Client: The target is a tRNA (guanine-N(7)-)-methyltransferase from Bacteria candidate phyla.

Target sequence: MPRKKYQKISELKTFANVLQPAKPKRINWHAIFSNDRPLILELGCGSGVYTRELAKLFLKKNFVGVDTKGARLWQGAKIALADNLTNVHFLRARVENIESYFALLPLAKGEAGRGSVSQIWLTFPDPFPKKRQAKHRLTAPKFLEMYKKILAPGGELHLKTDDLNLLNYSVETLINAGFRVTEIINNLYVFPVLSFPPALPRGRRKRESRKKTNEILYIQTVYEKKHLAQGKQIHYLKAMR

Starting minibinder: DKEKEEQIIFYLVYLAIQEGLSDEEVVEMFENPSEESYEKLEEIAKKYSDNYKKIMKEVKKFFKEKNK

Predicted complex (target, then binder):
């Protein structure tokens, strides 16, 4: 077990689609991708299934999967290389440091302090269920302030979780941080979308929510399929900077 | 400001539906608020937020402005 993990971490150093900076620093994503297409981040990407599947569907967008676990990134990066996915890279980093990695580079001078990131996805993050652990949640206020700094104006934050308490917590912290929560879906594959602004007619809520236009939302990973088969509910929210 | 107030209302509507109120019950509460409605909404807000007093202050302010 430790030997296989060590071998994966060692091989990870050879992958051209993986960045493992020793210290937090700015990254020239234009140079990395050889274009200025919008960046989409998955924070806590694990083995990168969601990141890779999105990259296959949206060839004109750039994807960065961020995780601390090298063995998990190894799997995602290896598959992405085998599939010749040029619009996906992986970053081995702590989320606490993402502001440094995604800081706006000088070529966008009039927007210093604005991010080049169009979307941030939090896919099944650790819920940290105890109240004293709340500061570690990826939707805690300190993280939301960092996300605001890297997101472009109108940039989006997306959360998928099987933990309802994390969803409810996140709605409140997002509102308090000045994000505009635009969609909340409890039990994503069964129930209708609650959309902002609050319009309360029963028929509108049901009819409009059945017509999801963002196919990204309904991509199911092996992880999601396992949890759905166990009868677990998957919840979603969308918020805008 | 008003956008943040509307977001707080959206949050409370979401929580009320999560607690099992029908769309019709929620509409009735917000269009024809009563003391019973405020007590129910406060009970819901208290369950989900340590800041429920602030939420309820914004809710009462919203109802006064809407029903003028």
């Amino acid at each position: 077990m430790p030997r296989k993990k060590y071998q994966k971490i060692s091989e990870l150093k050879t992958f051209a689609n993986v960045l493992q900076p020793a210290k937090p620093k700015r990254i020239n994503w234009h140079a990395i991708f050889s274009n200025d297409r919008p960046l989409i981040l998955e924070l806590g990407c694990g083995s990168g299934v969601y990141t890779r599947e999105l990259a296959k569907l949206f060839l004109k967008k750039n994807f960065v999967g961020v995780d601390t676990k090298g063995a998990r990134l190894w799997q995602g990066a290896k598959i992405a290389l085998a599939d010749n996915l040029t619009n996906v890279h992986f970053l081995r980093a702590r989320v606490e440091n993402i502001e440094s990695y995604f800081a706006l580079l000088p070529l966008a001078k009039g927007e210093a302090g604005r991010g080049s990131v169009s979307q941030i996805w939090l896919t099944f993050p650790d819920p940290f269920p105890k109240k004293r652990q709340a500061k570690h949640r990826l939707t805690a206020p300190k993280f939301l302030e960092m996300y605001k700094k890297i997101l472009a104006p109108g940039g989006e934050l997306h959360l998928k979780t099987d933990d309802l308490n994390l969803l409810n917590y996140s709605v409140e912290t997002l509102i308090n941080a000045g994000f505009r929560v635009t969609e909340i879906i409890n039990n994503l594959y069964v129930f209708p979308v609650l959309s902002f602004p609050p319009a309360l007619p029963r028929g509108r809520r049901k009819r409009e929510s059945r017509k999801k236009t963002n196919e990204i939302l309904y991509i199911q990973t092996v992880y999601e399929k396992k949890h759905l088969a166990q009868g677990k509910q998957i919840h979603y929210l969308k918020a805008m900077r | 400001d008003k956008e943040k107030e509307e977001q707080i209302i959206f949050y409370l509507v979401y929580l009320a539906i999560q607690e099992g109120l029908s769309d019709e019950e929620v509409v009735e509460m917000f269009e024809n608020p009563s003391e019973e409605s405020y007590e129910k909404l406060e009970e819901i807000a208290k369950k989900y937020s340590d800041n429920y007093k602030k939420i309820m202050k914004e809710v009462k302010k919203f109802f006064k402005e809407k029903n003028k």

Consultant: All structures and binding effects here are computed predictions, with no measurements behind them.

Client: What does Asp23→Glu + Tyr48→Lys do in the binder?

Consultant: It is expected to make little difference, so the starting design stays. Position 23, in the second helix, loses a faint contact with the target's Arg205. In the third helix, lysine only grazes the target's Asn168 and Glu172, as tyrosine does.

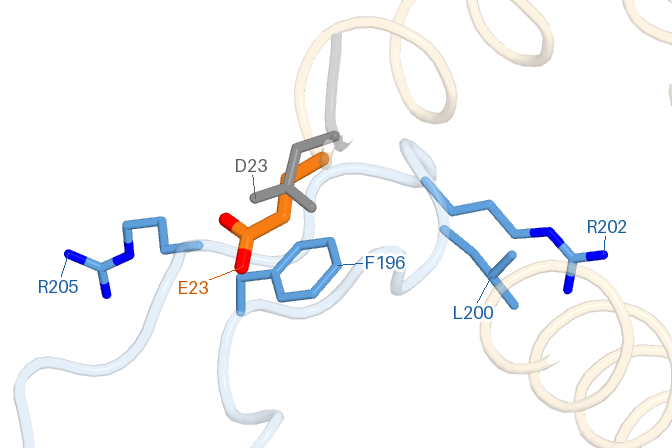
Asp23→Glu near the target's Arg202 and Arg205, with the old side chain gray, the new one orange and target residues blue. In every panel, a dashed line is a polar contact in that particular model; the text counts only contacts that most of the models share.

Client: And Tyr14→Asn, in the first helix?

Consultant: This replacement is expected to help, and the mutant becomes the best design so far. Asparagine keeps tyrosine's hydrogen bond to the target's Asn186 and its contacts with Ile184 and Leu194, but lets go of Asn168, which the binder's Tyr11 now leans against. A smaller polar side chain may fit more comfortably here.

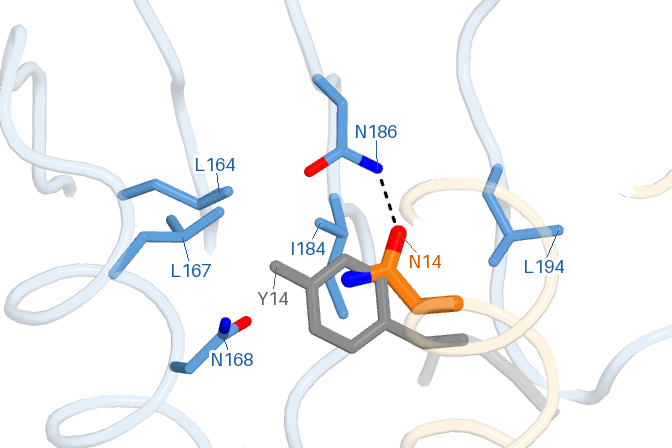
Tyr14→Asn with the target's Asn168, Ile184, Asn186 and Leu194.

Client: How about Ile8→Phe + Asn14→Leu?

Consultant: The pair is expected to hurt and is dropped. Phe8 presses more closely against the target's Ile175, but Leu14 cannot hydrogen-bond to Asn186 and also loses Leu194. The missing bond is a plausible cause, though the two replacements cannot be separated.

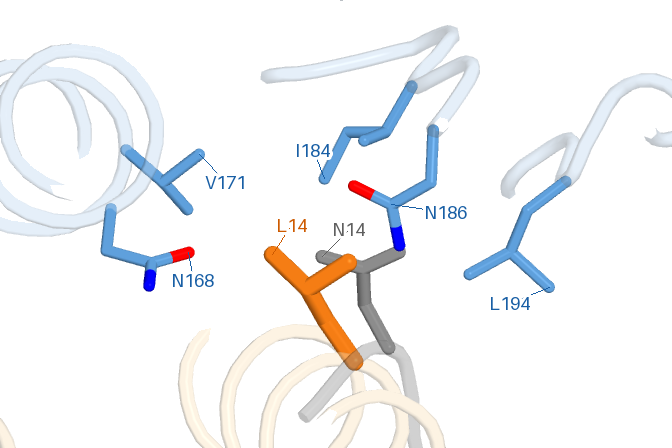
Asn14→Leu with the target's Ile184, Asn186 and Leu194.

Client: What about Asn14→Phe alone?

Consultant: Expect it to hurt badly. The ring touches the target's Leu167, Ile184, Asn186 and Leu194, but the hydrogen bond to Asn186 goes, as does the one from the binder's Gln18 to Asn168. Since tyrosine and asparagine both bond to Asn186, I infer that polarity matters more here than added hydrophobic surface.

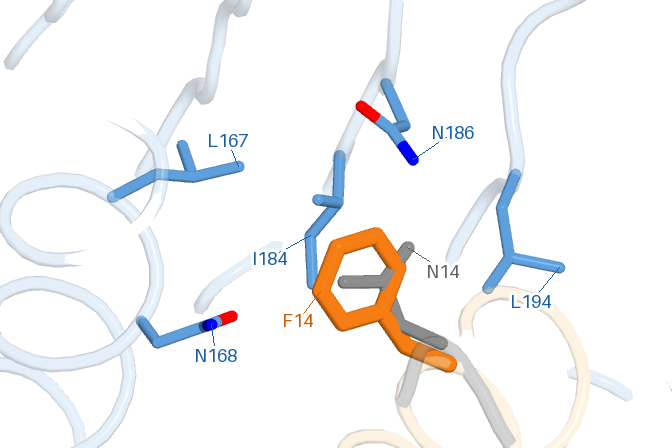
Asn14→Phe with the target's Leu167, Ile184, Asn186 and Leu194.

Client: What happens with Asp23→Leu?

Consultant: No real change is expected, and Asp23 stays. Aspartate just brushes the target's Pro201, and leucine brushes Pro201 and Ala199, probably too lightly to bury much surface.

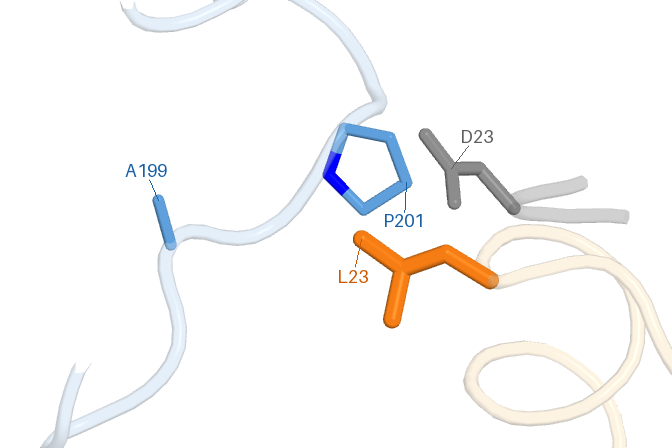
Asp23→Leu with the target's Ala199 and Pro201.

Client: And Glu3→Asp?

Consultant: The prediction is neutral, so Glu3 remains. Either acid, at the start of the first helix, forms a salt bridge with the target's Arg180, suggesting that the exact length is unimportant.

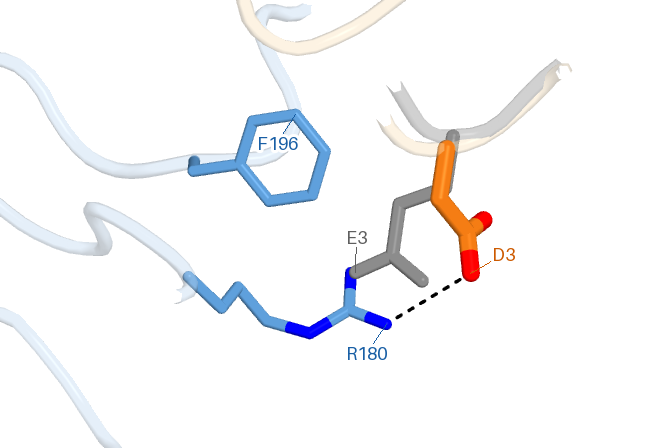
Glu3→Asp with the target's Arg180 and Phe196.

Client: How does Tyr11→Gln fare?

Consultant: It is expected to hurt severely. Tyr11 lies against Asn168, Val171 and Glu172 on a target helix, hydrogen-bonding to Glu172 and the backbone of Asn168. The mutant cannot be placed reliably, so its contacts are unknown. Glutamine is polar too, but presumably cannot replace the ring's broad surface.

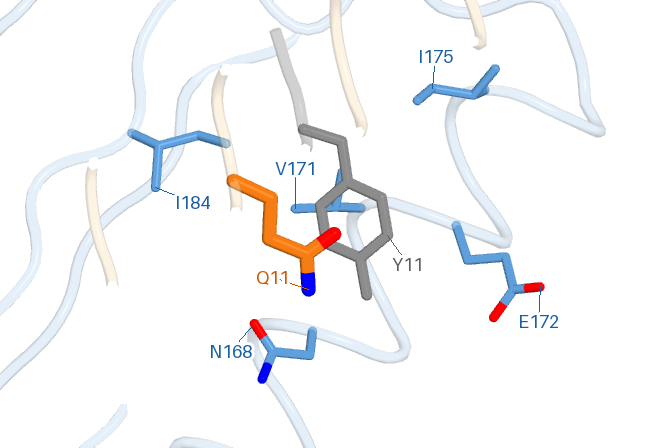
Tyr11→Gln with the target's Asn168, Val171 and Glu172.

Client: What of Gln7→Arg?

Consultant: This is expected to hurt a great deal. Gln7 nestles among the target's Ile175, Arg180, Val181 and Phe196 and hydrogen-bonds to the backbone of Val181. The arginine mutant's position is uncertain, but a longer, positive side chain may be unwelcome beside Arg180.

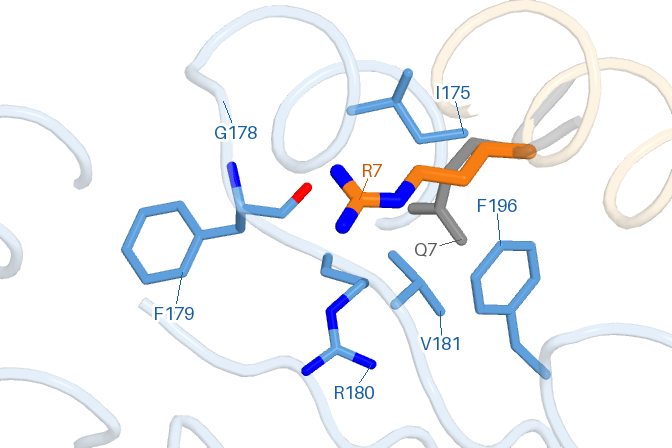
Gln7→Arg, laid onto the earlier design's pose, with the target's Ile175, Arg180, Val181 and Phe196.

Client: And Ser49→Gln, in a binder loop?

Consultant: The replacement is expected to hurt sharply. Serine hydrogen-bonds to the target's Glu172, while the mutant yields no dependable binding arrangement. Glutamine may be too long to make that bond, or may disturb the loop.

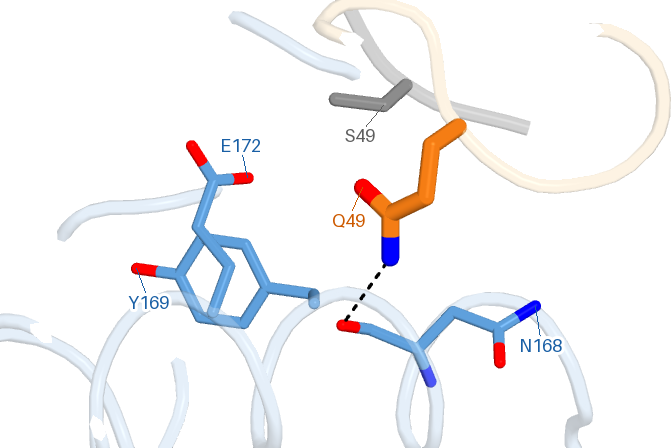
Ser49→Gln with the target's Asn168, Tyr169 and Glu172.

Client: What does Phe10→Trp do?

Consultant: It should hurt considerably, according to the prediction. Phe10 sits in a largely hydrophobic patch of target strands that includes Val181, Ile184, Leu194 and Phe196. No trustworthy placement emerges with tryptophan, whose larger ring may not fit.

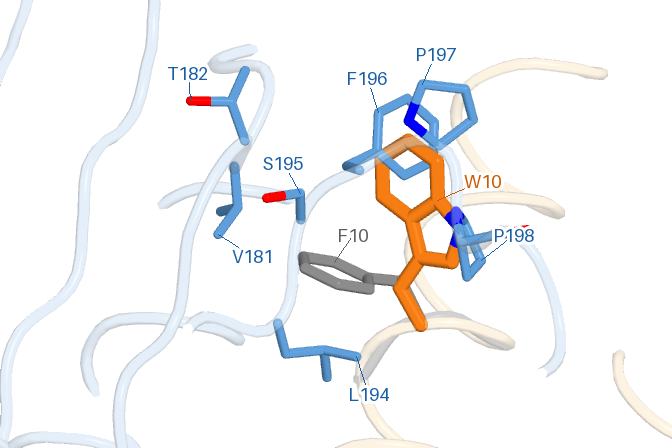
Phe10→Trp, laid onto the earlier design's pose, with the target's Val181, Leu194 and Phe196.

Client: How about Phe62→Tyr, in the fourth helix?

Consultant: This is expected to help, and it joins Asn14 in the best design so far. Neither ring has a lasting contact with the target, and elsewhere the binder's Tyr11 stops leaning on the target's Asn168. The contacts do not explain the gain.

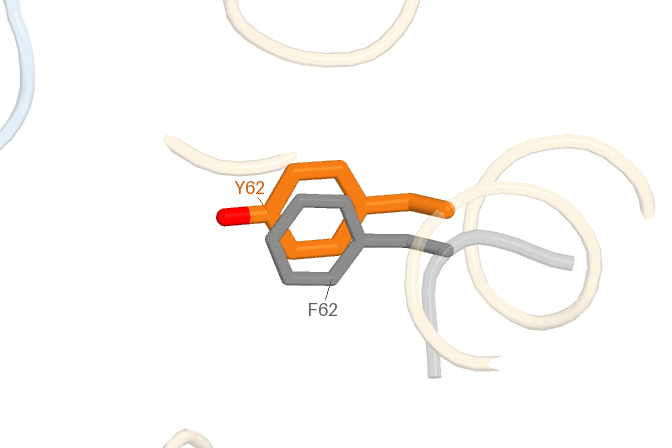
Phe62→Tyr, with no target residue close enough to draw.

Client: And Phe10→His?

Consultant: Histidine is expected to hurt greatly. Where phenylalanine covers the target's hydrophobic strand patch, this mutant has no clear way of docking. Together with tryptophan, it suggests that a ring must have the right size and nonpolar character.

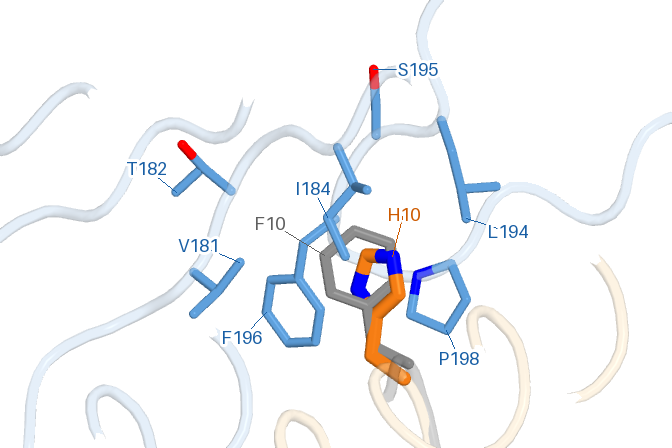
Phe10→His, laid onto the earlier design's pose, with the target's Val181, Ile184, Leu194 and Phe196.

Client: What does Asp23→Glu + Tyr48→Lys do with Asn14 and Tyr62 present?

Consultant: Now the pair is expected to help, and both are kept. Position 23 shifts from the target's Pro201 to Leu194, while Lys48 only skims Leu164 and Asn168, where tyrosine rests against Asn168. The binder's Tyr11 regains its contact and backbone hydrogen bond with Asn168, perhaps because it has more room. Neither replacement can be credited alone, and their value seems to depend on the surrounding sequence.

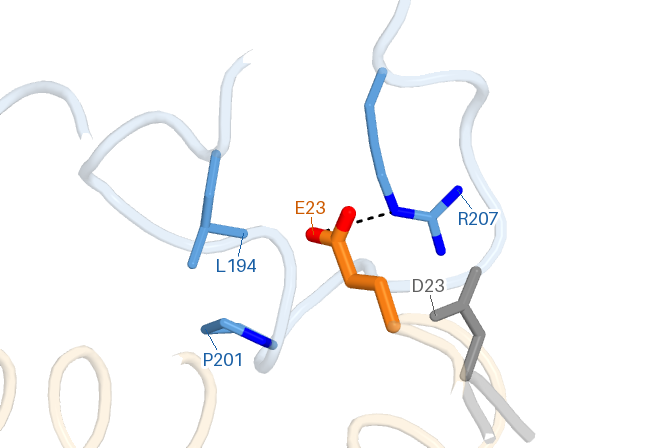
Asp23→Glu with the target's Leu194, Pro201 and Arg207.

Client: What about Gln7→Asn?

Consultant: The expected effect is negligible, so Gln7 stays. Asparagine loses the target's Phe196 but keeps Ile175, Arg180 and the hydrogen bond to Val181's backbone. That bond, available to either amide, may be what counts.

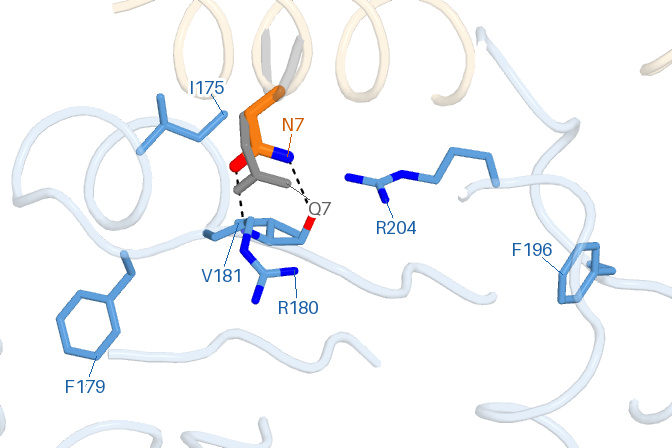
Gln7→Asn with the target's Ile175, Arg180, Val181 and Phe196.

Client: And Glu24→Gly?

Consultant: It is expected neither to help nor to hurt, and is not adopted. This second-helix position makes no persistent target contact with either residue.

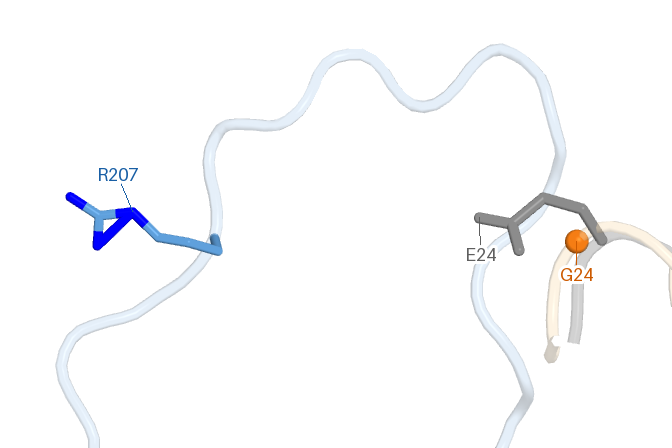
Glu24→Gly with the target's Arg207.

Client: How does Val13→Ala + Ile17→Leu fare?

Consultant: These are expected to help, and both enter the best design so far. The two first-helix positions ease away from the target's Leu194, and position 13 from Leu200 too. The binder's Glu23 loses Leu194, while Phe10 gains the target's Thr182 and Glu183. Less crowding may let Phe10 settle better, though neither replacement is isolated.

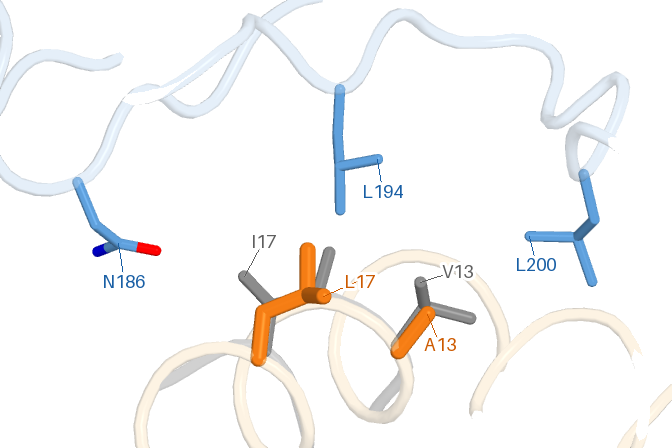
Val13→Ala + Ile17→Leu with the target's Asn186, Leu194 and Leu200.

Client: And Phe10→Met + Tyr11→Ala?

Consultant: Together they are expected to hurt substantially. Of phenylalanine's target patch, methionine retains only Val181 and Phe196. Alanine loses tyrosine's hydrogen bonds to Asn168 and Glu172 and scarcely reaches Val171 and Ile175. Both losses probably matter, in unknown shares.

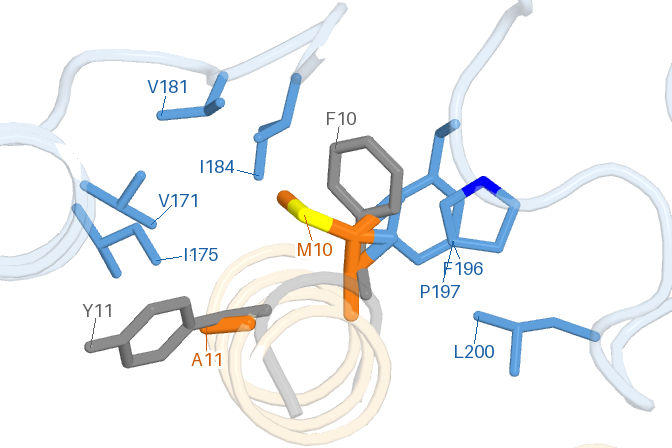
Phe10→Met + Tyr11→Ala with the target's Val171, Ile175, Val181, Ile184 and Phe196.

Client: Which design is best overall?

Consultant: The one carrying Val13→Ala + Tyr14→Asn + Ile17→Leu + Asp23→Glu + Tyr48→Lys + Phe62→Tyr. It is predicted to bind far better than the start, with a confidently modelled interface.

Its sequence: DKEKEEQIIFYLANLALQEGLSEEEVVEMFENPSEESYEKLEEIAKKKSDNYKKIMKEVKKYFKEKNK

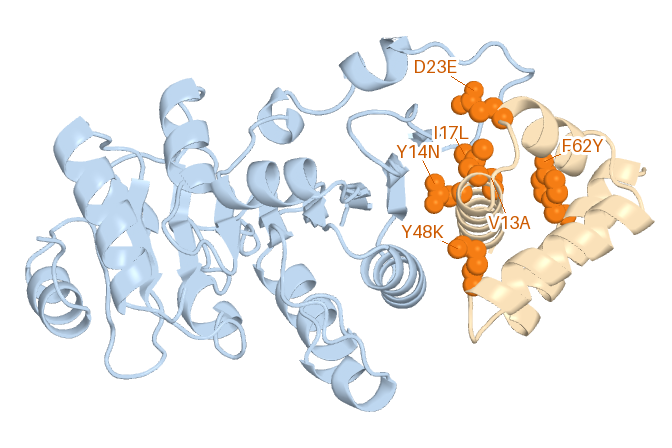
The whole final complex, with the target pale blue, the binder pale orange and side chains that differ from the start as orange spheres.

Client: So what does this target want from a binder?

Consultant: The predictions favor an interface carried by the binder's first helix. Position 10 wants phenylalanine against the target's Val181, Ile184, Leu194 and Phe196, and position 11 wants tyrosine bonding to Asn168 and Glu172. Neutral amides suit position 7, facing Val181's backbone, and position 14, where asparagine meets Asn186.

Around this core, the models retain an acid at binder position 3 for the target's Arg180, Gln18 for Asn168, Ser49 for Glu172 and Asp50 for Lys131. They also prefer lighter contact from the alanine and leucine pair at 13 and 17.

They disfavor arginine at 7, tryptophan or histidine at 10, glutamine at 11 or 49, phenylalanine and possibly leucine at 14, and removing the rings at 10 and 11 together.